Biochemist: Which surface does this minibinder cover on human MGME1, the mitochondrial exonuclease (UniProt Q9BQP7)?

The target sequence is: VPQNWFPIFNPERSDKPNASDPSVPLKIPLQRNVIPSVTRVLQQTMTKQQVFLLERWKQRMILELGEDGFKEYTSNVFLQGKRFHEALESILSPQETLKERDENLLKSGYIESVQHILKDVSGVRALESAVQHETLNYIGLLDCVAEYQGKLCVIDWKTSEKPKPFIQSTFDNPLQVVAYMGAMNHDTNYSFQVQCGLIVVAYKDGSPAHPHFMDAELCSQYWTKWLLRLEEYTEKKKNQ

The 88-residue starting binder is: SPERLEEIIRKLEEAVKLFEEGKIYEAYDILWEVLEELLELIEETGDPELYEILLRVLEALDLIDEGRPEEAIRILEEAIRRLEELIE

Predicted complex (target, then binder):
């Protein structure tokens, strides 16, 4: 149980649309600052299991590819993920810029993989938008806030080379989603709140992506785990 | 310690039962706990048999993700037998 509990939801805010909502998705810029990002907090508080699995994976890949081959492989994976997120922002942004951004960006198995999910996504309210929790002192950059099957969600897009049909196999992704959600719900740059989350795992071969919907109760459960990770991070920094 | 190995065995037996009942999410959660406990024991003892058992549990998790739960169950049952031999 965290010592410094804080609510994930804000009862003064609605998740329902209203006439004063902006007509284009929000894109709050990420500002340089000294407070930690969600991903840094999670990277600095990895469990022994996560460290073991990561190191074993690295060892196996280096044995197969060599060190230089592994470096090239990881660079390509990172680039593919970055291009996937750029393509999704382009697809979900109604008018910008991106018709000239090229058909190669949109031609990937990952984009094919998510087509079924995208048919259920509407009402995009934020894309690639910064969030800050001023009380708990962390920042993040959320991928998307939109309705999925009629429920307003913080949506996080992931690529994977292995199937992830169960939310338990997505490691810290649920913590990332709820950390963004909690920050957004209390960030003065936003006038609405979100109570649901969605993790979408996409596959390179175009196989149907796996959605992992998180209702408000599940988000609250993961929020408690996020607060513990943030508390652990804070304690580590005090001892440095 | 025999008590910690017995606890791991009980958790594995519960996970197998849950898999047989189709309660995949609950069984999956238990296997993550088993991995953590095995890693702690491996750090403390250096026992290579415990490391091999950990690898089998990891293989079972991969099979669950691949939609092959009957194969995962057989692997977990073998892991249980190997743990029982360590106690005896």
């Amino acid at each position: 149980v965290p010592q410094n509990w804080f609510p994930i939801f804000n009862p003064e805010r609605s998740d329902k649309p209203n006439a004063s909502d902006p007509s284009v998705p929000l894109k709050i810029p990420l500002q340089r600052n000294v407070i930690p990002s969600v991903t840094r907090v999670l990277q600095q508080t990895m469990t022994k299991q996560q460290v073991f699995l990561l190191e074993r994976w690295k060892q196996r890949m280096i044995l197969e590819l060599g060190e230089d081959g592994f470096k090239e492989y990881t660079s390509n994976v990172f680039l593919q993920g970055k291009r996937f997120h750029e393509a999704l922002e382009s697809i979900l942004s109604p008018q910008e810029t991106l018709k000239e951004r090229d058909e190669n960006l949109l031609k990937s198995g990952y984009i094919e993989s998510v087509q079924h999910i995208l048919k259920d996504v509407s009402g995009v309210r934020a894309l690639e938008s910064a969030v800050q929790h001023e009380t708990l002192n962390y920042i993040g950059l959320l991928d998307c806030v939109a309705e999925y099957q009629g429920k307003l969600c913080v949506i996080d897009w992931k690529t994977s080379e292995k199937p992830k049909p169960f939310i338990q196999s997505t490691f810290d992704n649920p913590l990332q989603v709820v950390a963004y959600m909690g920050a957004m719900n209390h960030d003065t740059n936003y006038s609405f709140q979100v109570q649901c989350g969605l993790i979408v795992v996409a596959y390179k071969d175009g196989s149907p992506a796996h959605p992992h919907f998180m209702d408000a109760e599940l988000c609250s459960q993961y929020w408690t785990k996020w607060l513990l990770r943030l508390e652990e991070y804070t304690e580590k920094k005090k001892n440095q | 310690s025999p008590e910690r190995l017995e606890e791991i065995i009980r958790k594995l037996e519960e996970a197998v039962k849950l898999f047989e009942e189709g309660k995949i999410y609950e069984a999956y959660d238990i296997l993550w706990e088993v991995l953590e406990e095995l890693l702690e024991l491996i750090e403390e003892t250096g026992d290579p048999e415990l490391y091999e058992i950990l690898l089998r549990v990891l293989e079972a998790l991969d099979l669950i993700d691949e939609g092959r739960p009957e194969e995962a169950i057989r692997i977990l049952e073998e892991a249980i037998r190997r743990l029982e031999e360590l106690i005896e």

Structural biologist: Its second and third helices span two target patches: a helix bearing K48, Q49, F52, L53 and R56, and a stretch around F166 and Q168. All the structures and changes in binding here are computed predictions, not laboratory measurements.

Biochemist: With that binder as the baseline, what do Y28I and L58F do?

Structural biologist: They make binding slightly more likely, by the model, and become part of the baseline. On helix 2, I28 keeps the tyrosine's contacts with target F166 and Q168 but loses S169. On helix 3, F58 reaches target F52 as well as L53. Binder D65 also gains a hydrogen bond to target S169. Broader hydrophobic packing may help, though neither mutation is tested alone.

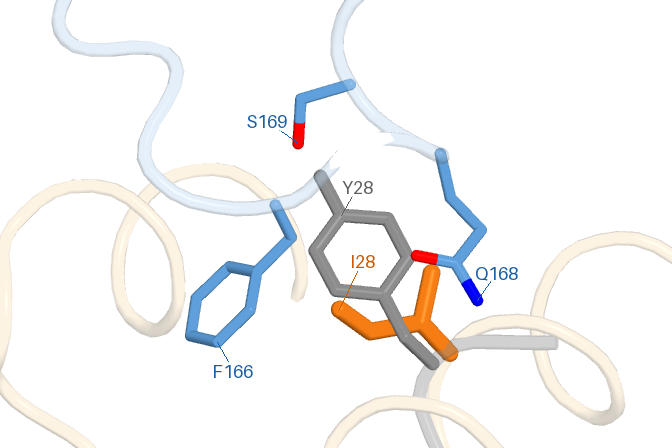
Y28I beside target F166, Q168 and S169, with the old side chain gray, the new one orange and target residues blue. Throughout, dashed lines are the polar contacts of just the one model drawn; a bond that most other predictions lack is treated as absent in the text.

Biochemist: What about Y25E, I28L and D62E?

Structural biologist: This candidate is a little more likely to bind, by the model, and becomes the baseline. E25 gives up the tyrosine's packing on target F166 and I167, retaining Q168, while L28 keeps the same partners. E62, one methylene longer than aspartate, turns a glancing contact with target K162 into a salt bridge. The credit could lie with any of them.

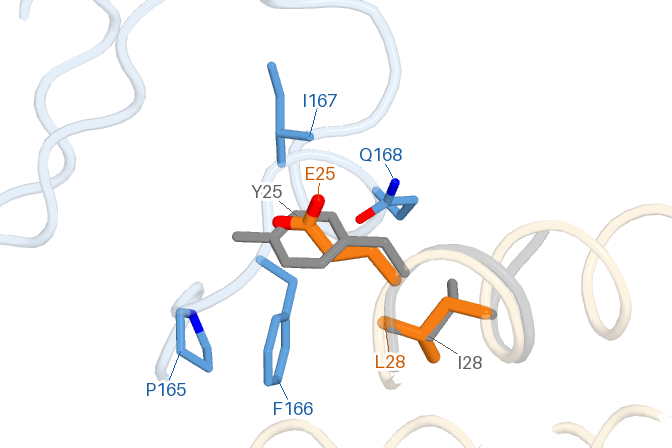
Y25E and I28L near target P165, F166, I167 and Q168.

Biochemist: And R56E with E62D?

Structural biologist: The predicted chance of binding is about the same, so the baseline stays. Binder position 56 has no lasting target contact with either charge. D62 only grazes target K162, which suggests that the salt bridge contributes little.

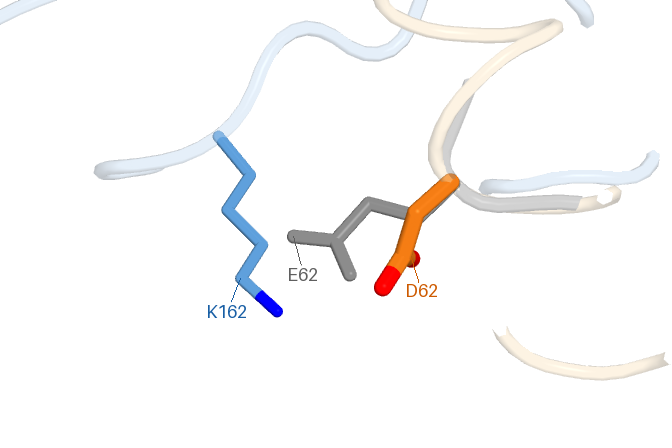
E62D beside target K162.

Biochemist: How do W32Y, E43Q and E62D fare?

Structural biologist: The model finds this candidate less likely to bind, and it is dropped. W32 spans both target patches, touching Q49, L53 and F171. The smaller tyrosine keeps Q49 and picks up Q168, but loses the hydrophobic pair. Q43 trades a salt bridge with target K48 for a hydrogen bond, and D62 hardly reaches target K162. I suspect the missing indole, although these mutations come together.

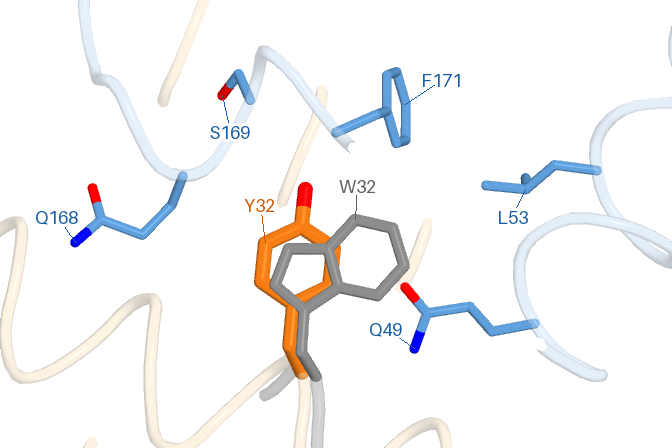
W32Y among target Q49, L53, Q168, S169 and F171.

Biochemist: What happens with I24F, E36Q and L39W?

Structural biologist: Binding is predicted to be less likely, and the baseline holds. F24 still rests on target F166, but Q36 barely meets target Q49, and W39 loses Q49 while keeping K48 and F52. Binder W32 also loses its packing and backbone hydrogen bond with Q49. Perhaps a bulky ring at 39 disturbs how helix 2 sits around that glutamine.

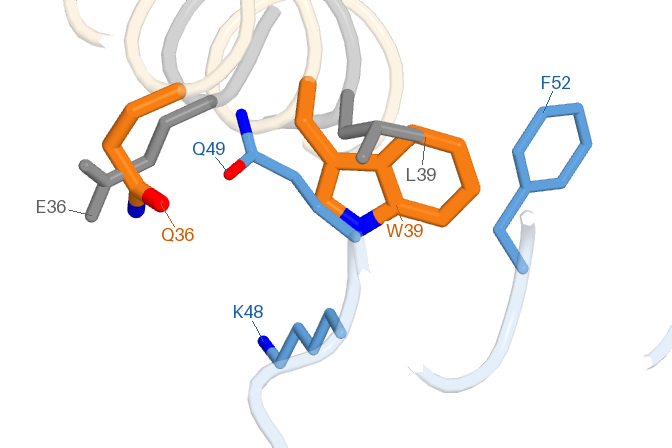
L39W and E36Q near target K48, Q49 and F52.

Biochemist: What about E52D with E62D?

Structural biologist: That candidate is probably less likely to bind, by the model, and is not kept. Binder position 52 has no steady target partner either way, and here D62 retains the salt bridge to target K162. The contacts don't explain this result.

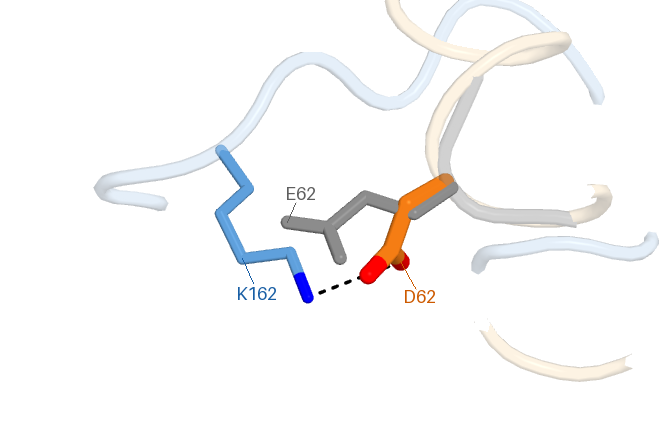
E62D and target K162.

Biochemist: And F58M, E59D and E66Y, all on helix 3?

Structural biologist: Together they raise the modelled likelihood of binding, giving a new baseline. Flexible M58 keeps target F52 and L53 and extends to R56. Y66 packs against target P163, which the glutamate only brushes, and aromatic rings often sit well on proline. D59 has no stable target contact. The added packing may outweigh what binder E36 and L39 lose with target Q49 and K48, respectively.

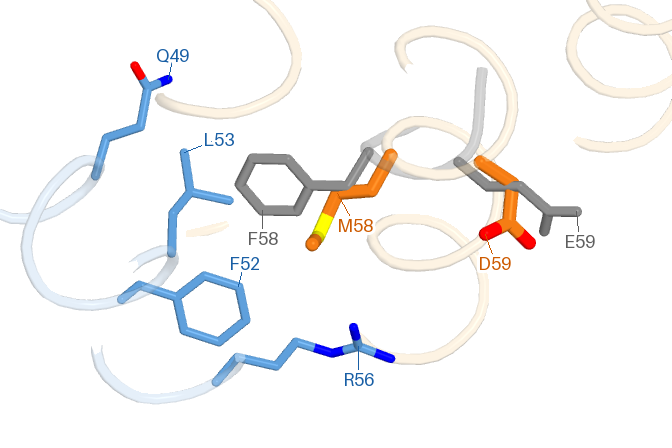
F58M and E59D near target Q49, F52, L53 and R56.

Biochemist: What do E43Q and E62D do as a pair?

Structural biologist: The model rates binding about equally likely, so neither is adopted. The salt bridges to target K48 and K162 both fade to marginal contacts. Such ion pairs compete with water and often add little. This also points toward W32Y as the earlier problem, although the baseline now differs.

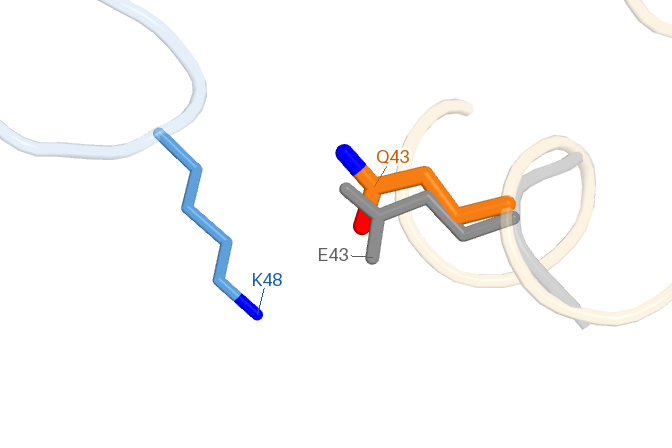
E43Q beside target K48.

Biochemist: And L54M with E62D?

Structural biologist: There is no real change in the predicted chance of binding, and the baseline remains. Methionine lies against target F52 just as leucine does, and D62 keeps the bridge to target K162. One hydrophobic side chain seems to substitute for the other at 54.

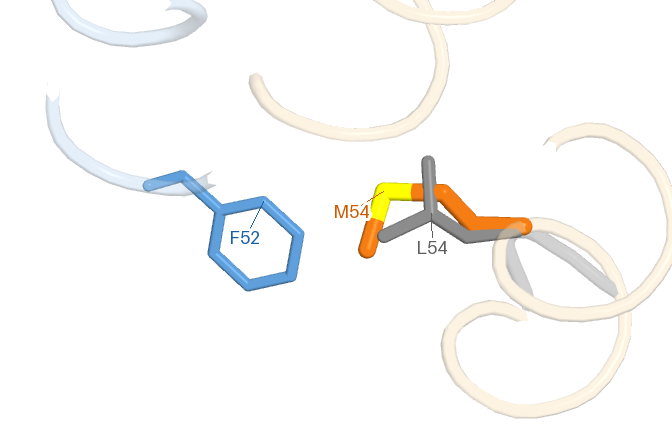
L54M beside target F52.

Biochemist: How about L35M and M58I?

Structural biologist: This candidate is more likely to bind, by the model, and both mutations carry forward. On helix 2, M35 adds target L53 to its contact with Q49. I58 lets go of target R56 but holds F52 and L53. Binder E36 and L39 regain target Q49 and K48, respectively. The new pair may fit around the target helix more snugly.

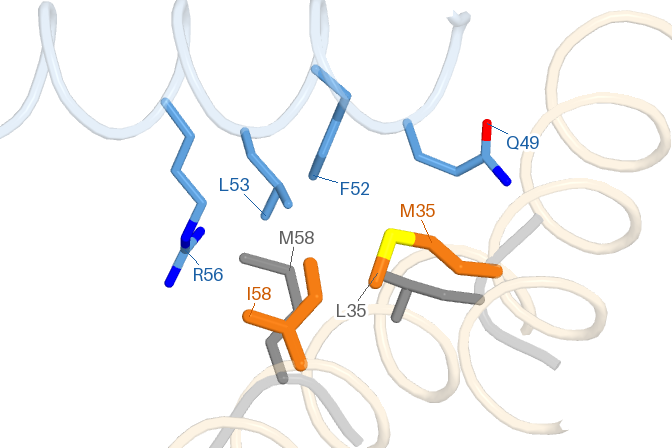
M58I and L35M among target Q49, F52, L53 and R56.

Biochemist: What comes of E25W and L55K?

Structural biologist: Binding becomes far less likely in the prediction, so both are discarded. In the baseline, E25 touches target Q168 and L55 lies against target R56. The candidate cannot be placed reliably on the target, leaving no new contacts to interpret. Lysine might repel that arginine, or tryptophan might crowd the other patch, but both are guesses.

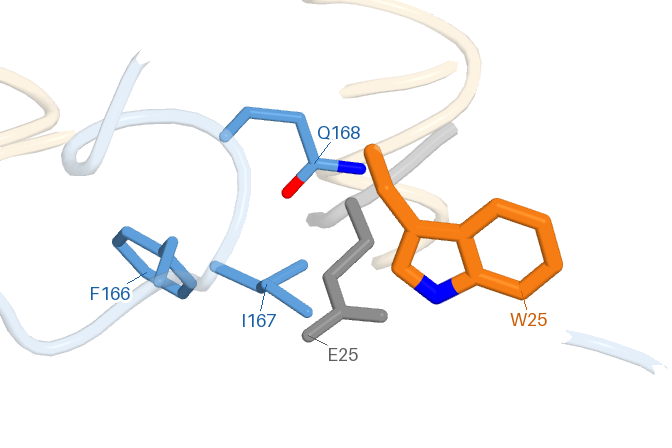
E25W with target F166, I167 and Q168.

Biochemist: And L28Q with I58V?

Structural biologist: By the model, this is about as likely to bind as the baseline, which stays. Q28 still meets target F166 and Q168, so a polar side chain appears tolerable there. The shorter V58 keeps target L53 but loses F52, and binder E43 loses its bridge to target K48, with no evident net cost.

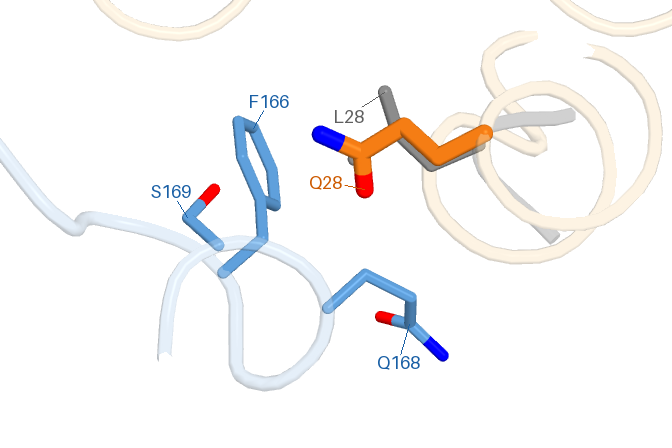
L28Q beside target F166, Q168 and S169.

Biochemist: What about L61M and E62D?

Structural biologist: The model makes this candidate more likely to bind, and it takes over as the baseline. Neither leucine nor methionine at 61 touches the target steadily, and position 62 only skims target K162 both before and after. Elsewhere, binder E25 gains target F166, and W32 hydrogen-bonds to the backbone of target Q168. The effect may be indirect, since the mutated residues' own contacts don't account for it.

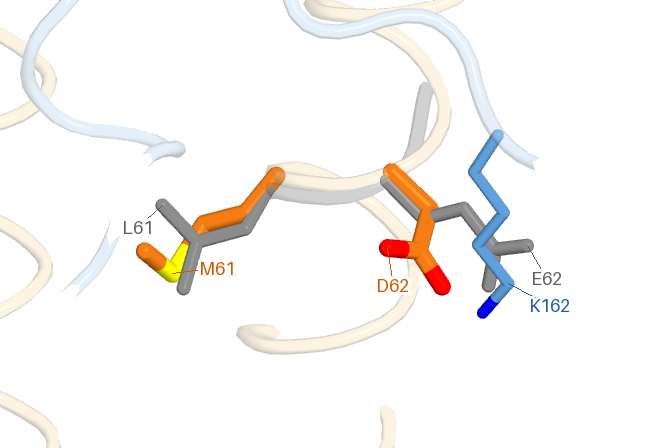
E62D and L61M with target K162.

Biochemist: What does L39I do alone?

Structural biologist: It leaves the predicted likelihood of binding essentially level and is not retained. Isoleucine touches target K48, Q49 and F52, as leucine does, so the different branching seems unimportant. Binder E40 picks up target K48, while E25 loses target F166.

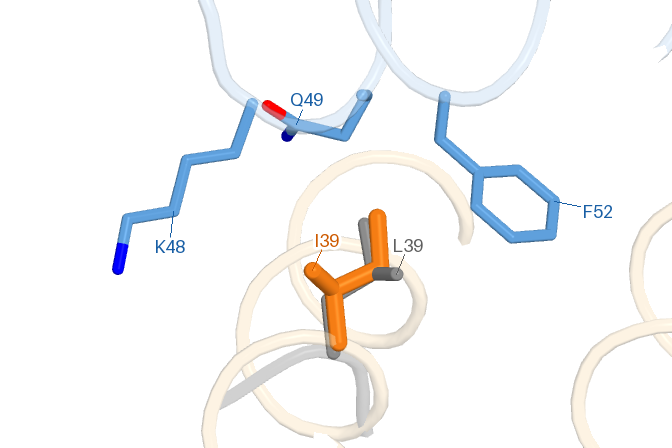
L39I beside target K48, Q49 and F52.

Biochemist: And L39I together with M61W?

Structural biologist: That combination is more likely to bind, by the model, and both mutations are kept. I39 has the same partners as before. Unlike methionine, W61 engages the target, packing on Q168 and hydrogen-bonding to S169. An indole offers both a broad face and an NH donor, which suits this polar spot. Since L39I alone changes little, M61W probably supplies the gain.

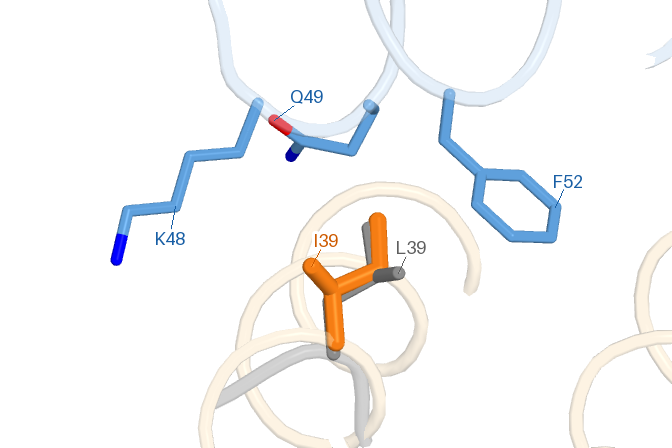
L39I in this candidate, with target K48, Q49 and F52.

Biochemist: Which candidate is best overall?

Structural biologist: That last one. By the model, it is far more likely to bind than the starting binder, and its interface is predicted with confidence. It carries Y25E, Y28L, L35M, L39I, L58I, E59D, L61W and E66Y.

Its sequence is: SPERLEEIIRKLEEAVKLFEEGKIEEALDILWEVMEELIELIEETGDPELYEILLRVIDAWDLIDYGRPEEAIRILEEAIRRLEELIE

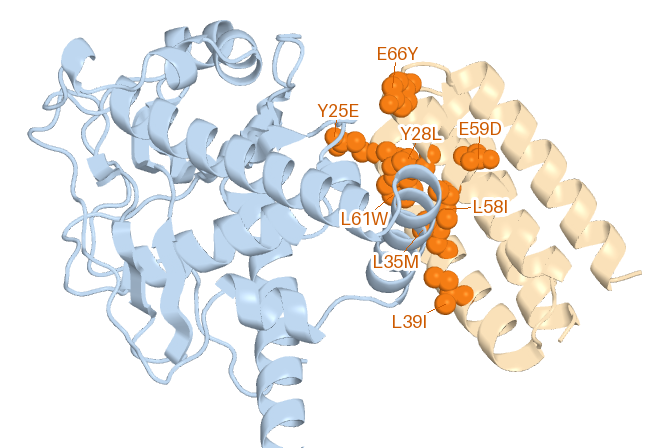
The final complex, with the target pale blue, the binder pale orange and side chains that differ from the start as orange spheres.

Biochemist: So what does this target want from a binder?

Structural biologist: The predictions favor hydrophobic cover for target F52 and L53, supplied by binder M35, I39, Y51, L54, L55 and I58, with tryptophan at 32 reaching across to target F171. At the other patch, they favor nonpolar packing on target F166 from binder I24, L28 and I64, although 28 seems permissive. Hydrogen bonds accompany it, from binder D29 to target Q168 and from binder W61 and D65 to target S169. Tryptophan at 61 is the best-supported single gain, while tyrosine at 66 plausibly helps against target P163.

The salt bridges to target K48 and K162 look dispensable. The predictions argue against shrinking W32, adding bulk at 39, or combining tryptophan at 25 with lysine at 55, though each warning comes from a candidate with several mutations.